Substitutions in a nanobody against a Planctomycetota response regulatory domain

The starting design was a nanobody (VHH) modelled against the helices and nearby loops of a response regulatory domain-containing protein from Planctomycetota. All structures and changes in binding described here were predicted by computer, and none was measured experimentally.

Target sequence: MAIRIIVAEDHTLIRETLSKFLQQEEDLEVVGQAADGDAAMELTEQLQPDVVLMDVSMPPVLSGLEATRWICRTWPQVKVIALSMYANKPYVTEMLKAGARGYVLKDADFDELLSAIRTVAEGKTYVSSAVNVGAANGG

Starting nanobody: EVQLVESGGGLVQAGGSLRLSCVASGITFGTFWMAWYRQPPGNERDWVATIWGKRVLYADSVKGRFTVSRDNAKNTLYLQMNSLEPEDTATYYCWDLWYEIWGQGTLVTVSS

Modelled complex:
């Protein structure tokens, strides 16, 4: 069965590129695309994906963090992977505390993103090796 | 400042080949997301190909004829264009997804 994914990213070209690359994989299915945190929460309720790829930097500020907290509290079986330009401790720590099961830098190559998706779908945690803060397991 | 400069365009007969270059300054290439787009005369920009790490995706219209590569030591992205057709006539742009910037473009004209 395919891993069902929502892509939440406000920049249209980035969102479309993510979806194009993910759709090449036979074990993945992009079921929805969201341009902000509110749309991500609405689509998650409607579609109940396995994984949400959540851009941390979507406006308004903290939109991705708040959406992640709500999704993870409301539907614990939905796994959130944070996509971020930021490797610094406050962003990483806050997303993991909010319930994210993955943290991947946006400049990671696509094979790293695939590993993160598959790892998180199995119920494990993935944090990019370039991040300079330890993962918070179990929250 | 980040800048992208395309070069290598020109006039070529149908069936011919060209190699375009996009030189980046102000950044160091790594696993950046970069793309080639083209704008035919009087039309909007069309997607040609995107490179992301070791993976490349091509538009159906160019698959098998165009190849993207990069040389990180030279901060350069390449587009090798073979079996050119008149429909490939366009200004070709490179695009950096991370910095969201375009190059100035390089014109390719394919004559029949």
């Amino acid at each position: 069965m395919a891993i069902r994914i929502i892509v939440a990213e406000d920049h249209t070209l980035i969102r479309e590129t993510l979806s194009k690359f993910l759709q090449q994989e036979e074990d993945l299915e992009v079921v929805g695309q969201a341009a902000d945190g509110d749309a991500a929460m609405e689509l998650t309720e409607q579609l109940q994906p396995d994984v949400v790829l959540m851009d941390v930097s979507m406006p308004p500020v903290l939109s991705g963090l708040e959406a992640t907290r709500w999704i993870c509290r409301t539907w614990p079986q939905v796994k959130v992977i944070a996509l971020s330009m930021y490797a610094n401790k406050p962003y990483v720590t806050e997303m993991l505390k909010a319930g994210a099961r993955g943290y991947v830098l946006k400049d990671a190559d696509f094979d790293e993103l695939l590993s993160a998706i598959r790892t998180v779908a199995e119920g494990k945690t993935y944090v990019s090796s370039a991040v300079n803060v330890g993962a918070a397991n179990g929250g | 400042e980040v800048q992208l400069v395309e070069s290598g365009g020109g006039l070529v007969q149908a069936g011919g080949s060209l190699r375009l270059s996009c030189v980046a300054s102000g950044i160091t290439f790594g696993t950046f997301w970069m793309a080639w787009y083209r704008q035919p005369p009087g039309n909007e920009r069309d997607w040609v190909a995107t490179i992301w790490g070791k993976r490349v995706l091509y538009a159906d219209s160019v698959k098998g004829r165009f190849t993207v590569s990069r040389d990180n030591a030279k901060n350069t992205l390449y587009l090798q264009m073979n079996s050119l057709e008149p429909e490939d006539t366009a200004t070709y742009y490179c695009w950096d997804l991370w910095y969201e910037i375009w190059g100035q473009g390089t014109l390719v004209t394919v004559s029949s």

Residues are numbered sequentially along each chain, not by an antibody scheme. The nanobody's CDR2 loop gathered Thr50, Trp52, Arg55 and Leu57 around the target's Phe21, while Trp33 of CDR1 lay against target Ile14 and Leu18. In CDR3, Trp95, Leu97 and Glu100 covered the target from His11 to Thr17, and Trp98 reached the loops bearing target Met85 and Lys106. Framework Trp47 rested on target Lys20. Each round modified the reference, meaning the best design so far, which at first was this one.

1. Glycine 53 to tyrosine was paired with leucine 97 to asparagine. Gly53 had grazed target Asp109, and Leu97 had rested on target Ile14 and Thr17. Predicted binding was weaker, and neither was kept. Tyr53 leaned on Asp109 and binder Tyr37 met target Leu13, but Asn97 retained only Ile14. Lost nonpolar contact at 97 may have outweighed the gains, though either substitution could have been responsible.

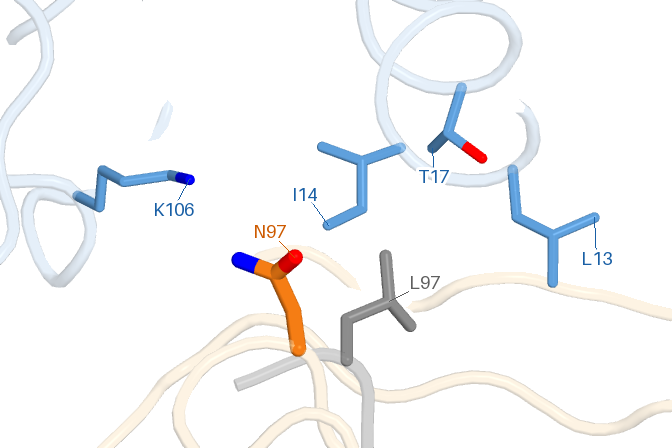
Leucine 97 to asparagine, with the old side chain in gray, the new one in orange, and target Leu13, Ile14, Thr17 and Lys106 in blue. The close-ups each come from a single predicted structure, whose polar contacts are dashed; a bond that most other predictions lack is treated as absent in the text.

2. Leucine 57 to aspartate replaced a side chain lying across target Lys20, Phe21 and Gln24. Predicted binding was much weaker, so the reference stood. The nanobody could not be placed reliably, but a short, charged group probably made a poor cover for the phenylalanine ring.

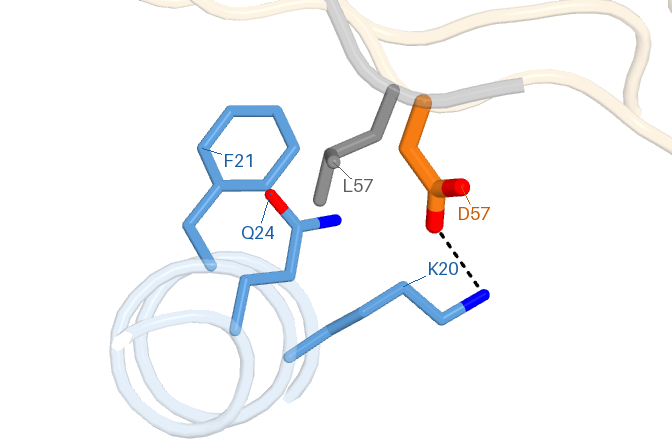
Leucine 57 to aspartate, beside target Lys20, Phe21 and Gln24.

3. This round combined tryptophan 33 to isoleucine with threonine 50 to glutamine. Trp33 had contacted target Ile14 and Leu18, and Thr50 target Phe21. Predicted binding was essentially unchanged, and the pair was not adopted. Ile33 only brushed target Thr17, while Gln50 hydrogen-bonded to it and still touched Phe21. Either the large ring at 33 was dispensable or the glutamine made up for its loss.

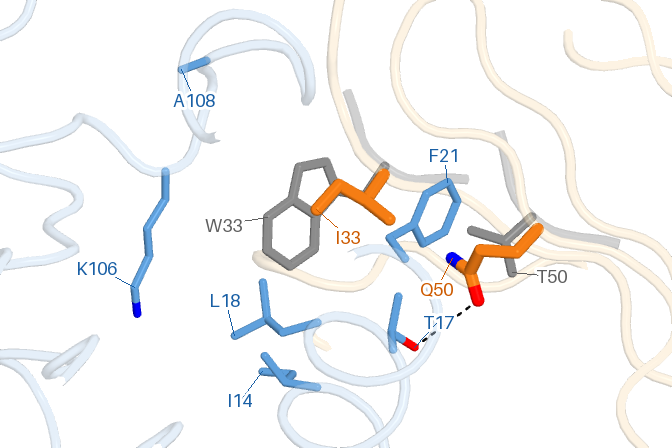
Tryptophan 33 to isoleucine and threonine 50 to glutamine, near target Ile14, Thr17, Leu18 and Phe21.

4. Arginine 55 to histidine altered a residue that lay against target Phe21 and Phe110 and formed salt bridges with Glu25 and Asp111. The result was weaker predicted binding, leaving the reference as it was. His55 kept the aromatic contacts and hydrogen-bonded to Asp111. Histidine is shorter and mostly neutral, and the vanished salt bridges were the likely cost.

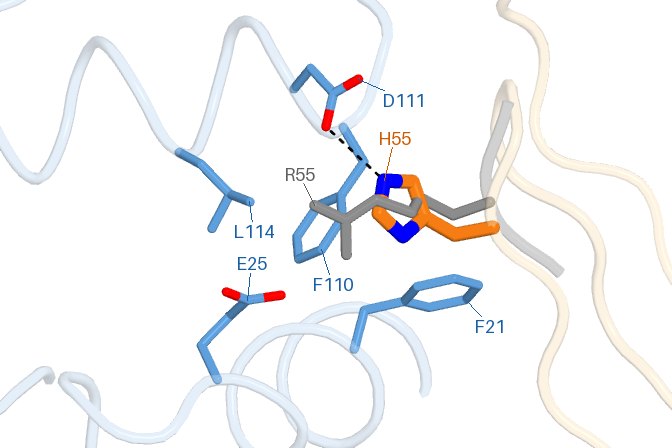
Arginine 55 to histidine, among target Phe21, Glu25, Phe110 and Asp111.

5. Threonine 50 to arginine came with lysine 54 to histidine. Thr50 had touched target Phe21, whereas Lys54 had no consistent partner. Predicted binding became far weaker, and both were dropped. No dependable model of the complex emerged. Arginine may have crowded the space beside Phe21, but its effect could not be separated from the histidine's.

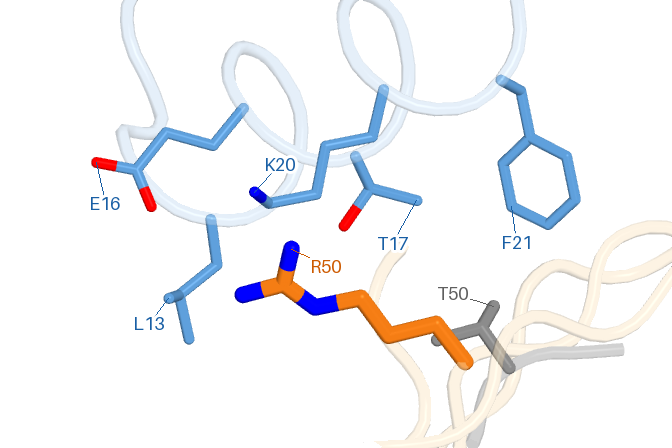
Threonine 50 to arginine, near target Glu16, Thr17, Lys20 and Phe21.

6. Tryptophan 52 to tyrosine changed a ring that sat among target Leu18, Phe21, Asp109, Phe110 and Leu113 and hydrogen-bonded to the backbone of Ala108. Binding was predicted to be much weaker, and tryptophan stayed. The variant's placement was uncertain. Tyrosine's smaller ring probably could not fill this largely hydrophobic pocket while making the same hydrogen bond.

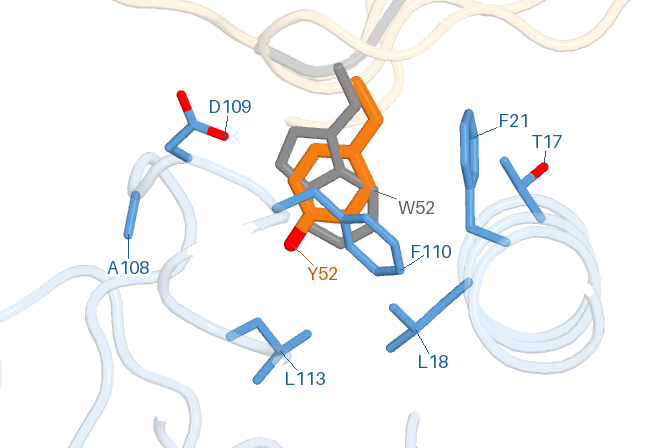
Tryptophan 52 to tyrosine, among target Leu18, Phe21, Ala108, Phe110 and Leu113.

7. Arginine 55 to tyrosine revisited the residue spanning target Phe21, Phe110, Glu25 and Asp111. With predicted binding much weaker, the substitution was discarded. There was no trustworthy structure to inspect, but a bulky, uncharged ring plausibly fitted badly between the acidic side chains.

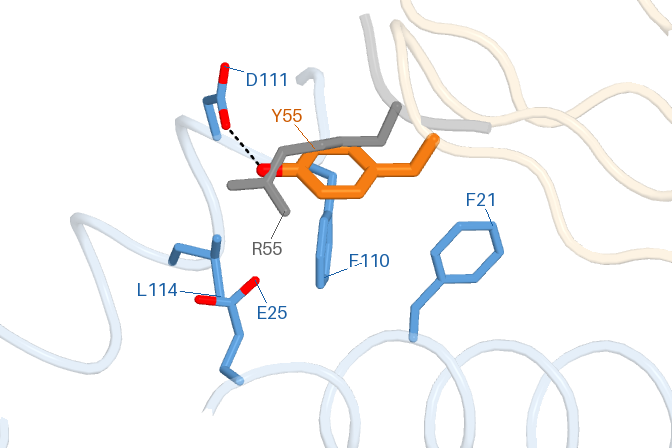
Arginine 55 to tyrosine, among target Phe21, Glu25, Phe110 and Asp111.

8. Tryptophan 52 to arginine exchanged the ring seated by target Leu18, Phe21 and Phe110 for a flexible, positive side chain. Predicted binding was far weaker, and the reference held. The new contacts could not be established, though burying a charge among nonpolar residues was a likely penalty.

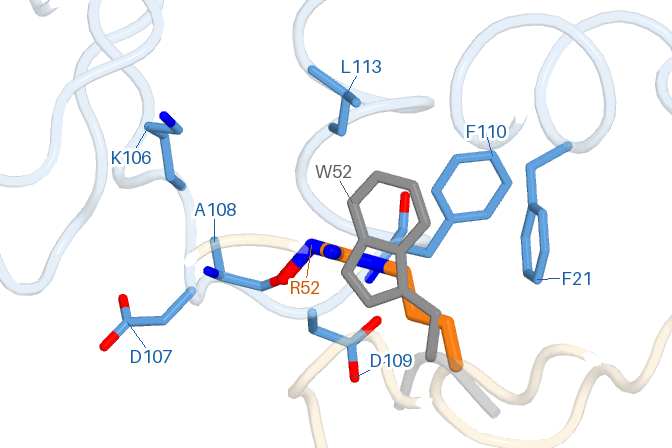
Tryptophan 52 to arginine, near target Phe21, Ala108, Asp109, Phe110 and Leu113.

9. Threonine 31 to arginine accompanied leucine 57 to glutamine. Thr31, in CDR1, had made no lasting contact, and Leu57 had covered target Lys20, Phe21 and Gln24. Predicted binding came out weaker, so neither was retained. Yet Arg31 formed a salt bridge with target Asp107, and binder Tyr37 reached target Leu13. Gln57 kept the leucine's partners and hydrogen-bonded to Gln24 and the Lys20 backbone. These contacts did not explain the loss, although polar groups can pay more to shed water than their new bonds return.

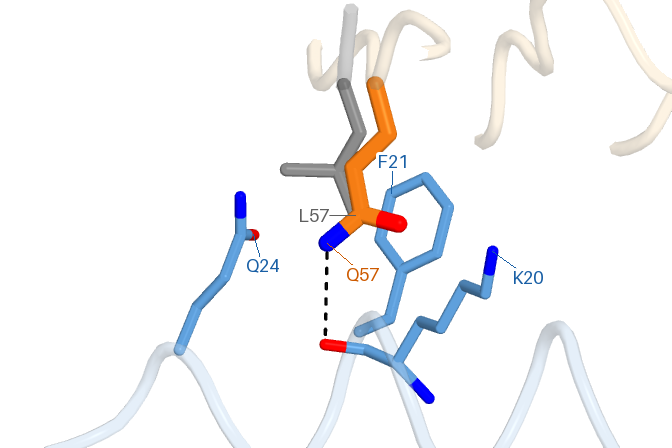
Leucine 57 to glutamine, beside target Lys20, Phe21 and Gln24.

10. Tryptophan 52 to phenylalanine and glycine 53 to arginine were made together. Trp52 had occupied the pocket by target Phe21 and Phe110, with Gly53 just reaching Asp109. Much weaker predicted binding ruled out the pair, and no clear binding arrangement was found. Phenylalanine lacks tryptophan's size and its hydrogen-bond donor, a plausible cause, but the arginine may also have interfered.

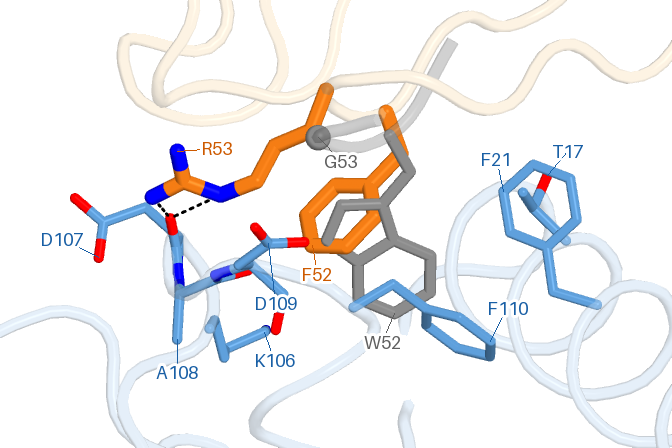
Tryptophan 52 to phenylalanine and glycine 53 to arginine, near target Phe21, Ala108, Asp109 and Phe110.

11. Tryptophan 52 to aspartate replaced the ring that touched target Leu18, Phe21, Asp109, Phe110 and Leu113. Predicted binding was again far weaker, and Trp52 remained. The model was too uncertain to read. Aspartate presumably left the pocket largely empty and brought a negative charge close to Asp109.

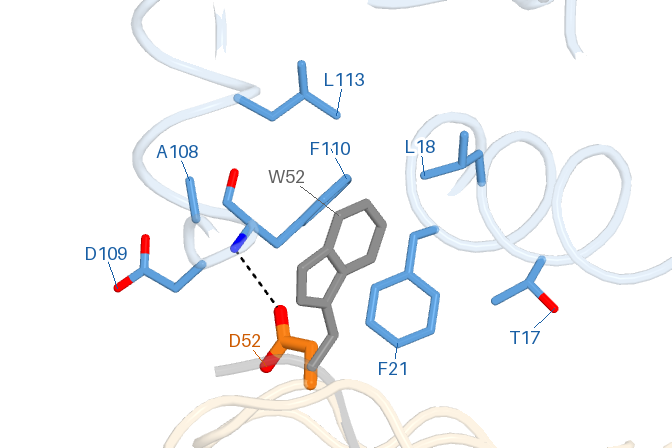
Tryptophan 52 to aspartate, among target Leu18, Phe21, Asp109, Phe110 and Leu113.

12. Tryptophan 33 to leucine was combined with arginine 55 to histidine. Trp33 had lain on target Ile14 and Leu18, and Arg55 had engaged target Phe21, Phe110, Glu25 and Asp111. Predicted binding was much stronger, and this design became the reference. Leu33 merely skimmed target Thr17 and Phe21, and His55 made the same contacts as in round 4. Elsewhere, binder Trp98 gained target Leu18 and binder Glu100 gained target Ile14. Since His55 alone had been unfavorable, the comparison pointed to Leu33, at least alongside histidine. The smaller residue may have let CDR3 settle onto the surface Trp33 had covered. Isoleucine with Gln50 had brought no such gain in round 3, so side-chain shape or the accompanying substitution probably mattered too.

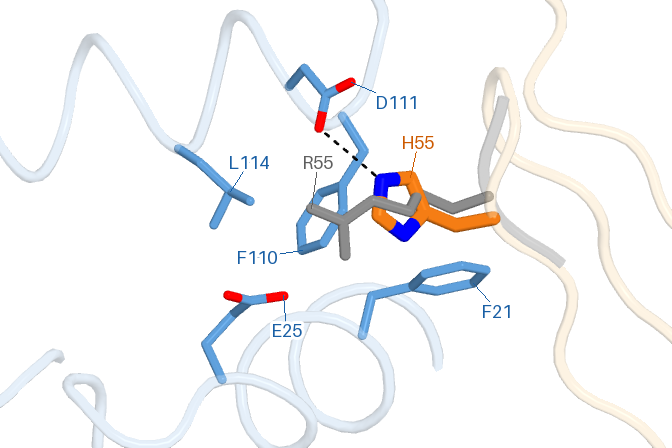
Arginine 55 to histidine, with target Phe21, Glu25, Phe110 and Asp111.

13. Leucine 97 to isoleucine and tyrosine 99 to valine both fell in CDR3. Leu97 had touched target Ile14 and Thr17, while Tyr99 had no regular contact. Predicted binding was weaker than for the new reference, and both were set aside. Ile97 lost Thr17, and Val99 found no partner. Both new residues branch next to the backbone, which may have shortened the reach at 97 or strained the loop.

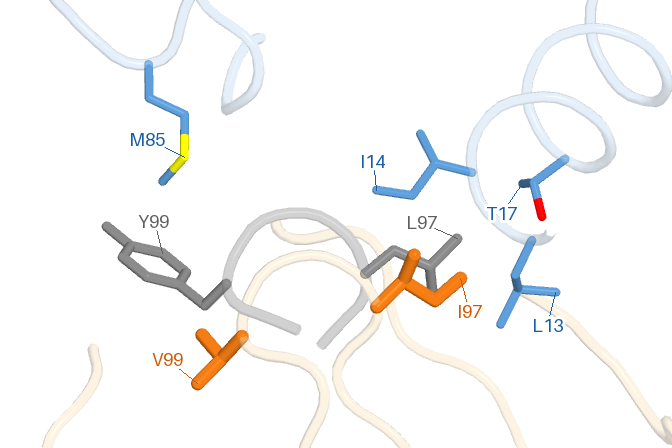
Leucine 97 to isoleucine and tyrosine 99 to valine, near target Leu13, Ile14, Thr17 and Met85.

14. Lysine 54 to aspartate was tried with tryptophan 98 to leucine. In this reference, Lys54 formed a salt bridge with target Asp111, and Trp98 pressed against target Ile14, Leu18 and Lys106, hydrogen-bonding to the Lys106 backbone. The pair gave weaker predicted binding and was not kept. Asp54 had no stable contact, and Leu98 touched only target Met85. Either the lost charge pair or the lost ring could have accounted for the result.

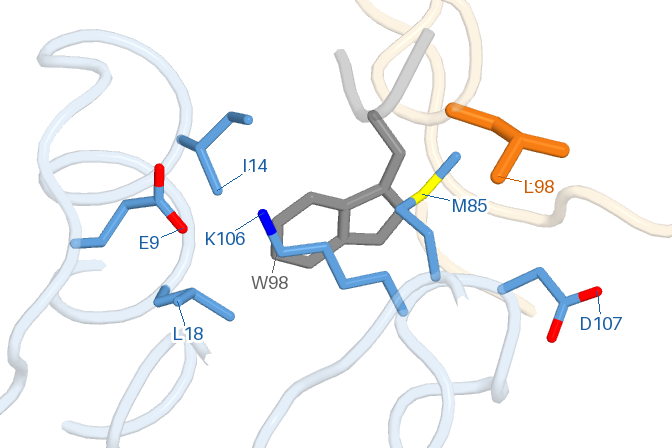
Tryptophan 98 to leucine, among target Ile14, Leu18, Met85 and Lys106.

15. Tryptophan 98 to glutamate changed only the residue lying against target Ile14, Leu18 and Lys106. Predicted binding was much weaker, so tryptophan was retained. No reliable complex was obtained. A carboxylate was probably ill suited to this nonpolar surface and could not donate tryptophan's hydrogen bond.

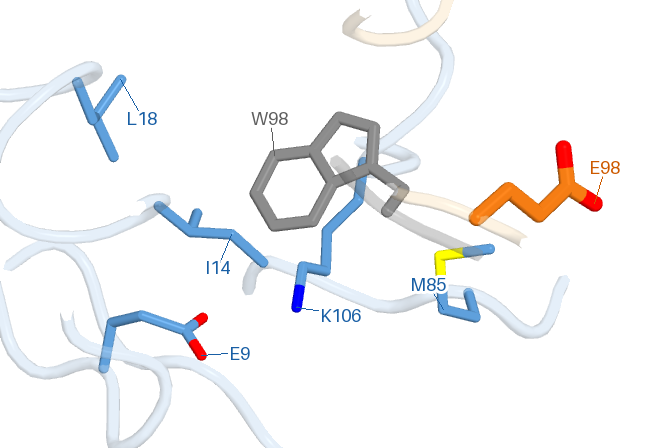
Tryptophan 98 to glutamate, among target Glu9, Ile14, Leu18, Met85 and Lys106.

16. Glutamate 100 to arginine reversed the charge of a residue touching target His11 and Ile14. Stronger predicted binding made this the new reference, with Leu33 and His55 carried along. Arg100 preserved those contacts and added salt bridges to target Glu9 and Asp10. The gain likely came from offering a positive charge to an acidic patch that had faced a negative one.

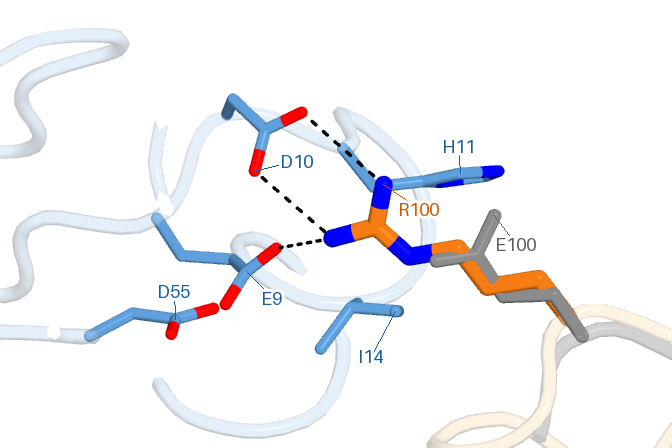
Glutamate 100 to arginine, near target Glu9, Asp10, His11 and Ile14.

17. Threonine 31 to histidine enlarged a residue that by then lightly touched target Asp107 and Ala108. Predicted binding stayed about the same, and Thr31 was kept. His31 rested on target Asp109 and binder Trp95 picked up target Ile14, but these contacts apparently added little.

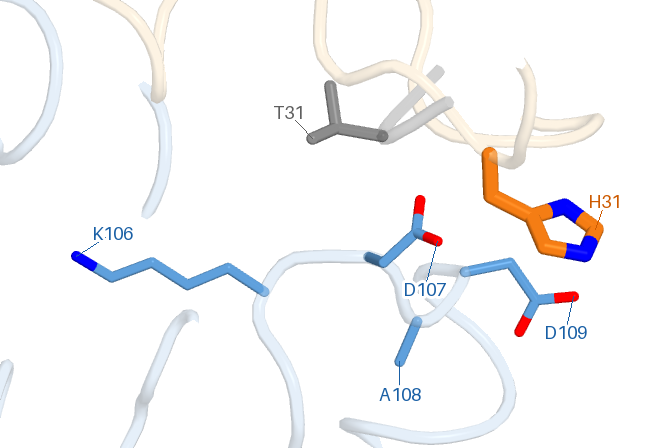
Threonine 31 to histidine, beside target Lys106, Asp107, Ala108 and Asp109.

18. Leucine 97 to aspartate was paired with arginine 100 to glutamine. Leu97 had covered target Ile14 and Thr17, while Arg100 had bridged to target Glu9 and Asp10 and touched His11 and Ile14. Predicted binding was far weaker, and neither was adopted. The nanobody's position became uncertain. Placing a charge against Ile14 and removing the salt bridges may both have contributed.

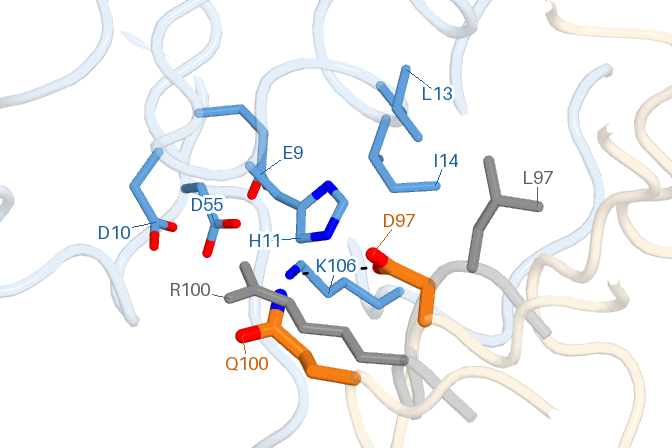
Leucine 97 to aspartate and arginine 100 to glutamine, near target Glu9, Asp10, His11 and Ile14.

The best design overall came from round 16 and carried tryptophan 33 to leucine, arginine 55 to histidine and glutamate 100 to arginine. Its predicted binding was much stronger than the starting design's, and its interface was modelled with confidence.

Final nanobody: EVQLVESGGGLVQAGGSLRLSCVASGITFGTFLMAWYRQPPGNERDWVATIWGKHVLYADSVKGRFTVSRDNAKNTLYLQMNSLEPEDTATYYCWDLWYRIWGQGTLVTVSS

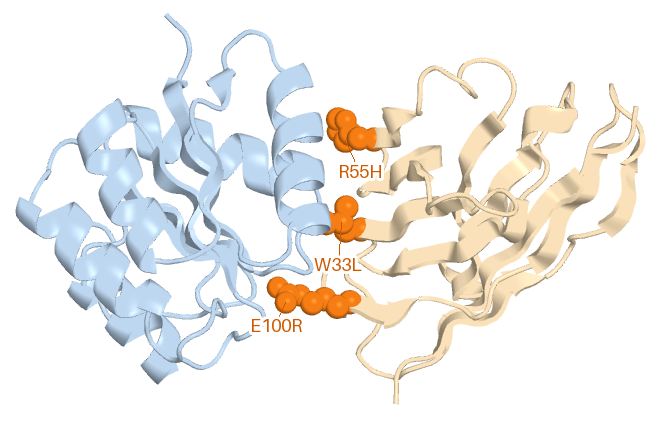
The whole final complex, with the target in pale blue, the nanobody in pale orange and the side chains that differ from the start as orange spheres.

Against this target, the predictions favored a binder that covered the hydrophobic surface of Ile14, Leu18, Phe21 and Phe110 and met the neighboring acids with positive or hydrogen-bonding groups. On the nanobody, the clearest requirements were tryptophans at 52 and 98, each combining broad nonpolar contact with a hydrogen bond to the target's backbone. Leucine was preferred at 57 and apparently at 97, although 97 was never varied alone. Arginine at 100 suited target Glu9 and Asp10, while binder Lys54 and His55 engaged target Asp111. Histidine at 55 was favored only together with leucine at 33, which seemed to leave room for CDR3. The predictions argued against replacing Trp52 even with another aromatic residue, putting tyrosine at 55, or placing acidic side chains at 57, 98 or 100. Extra contacts from position 31 brought no evident benefit.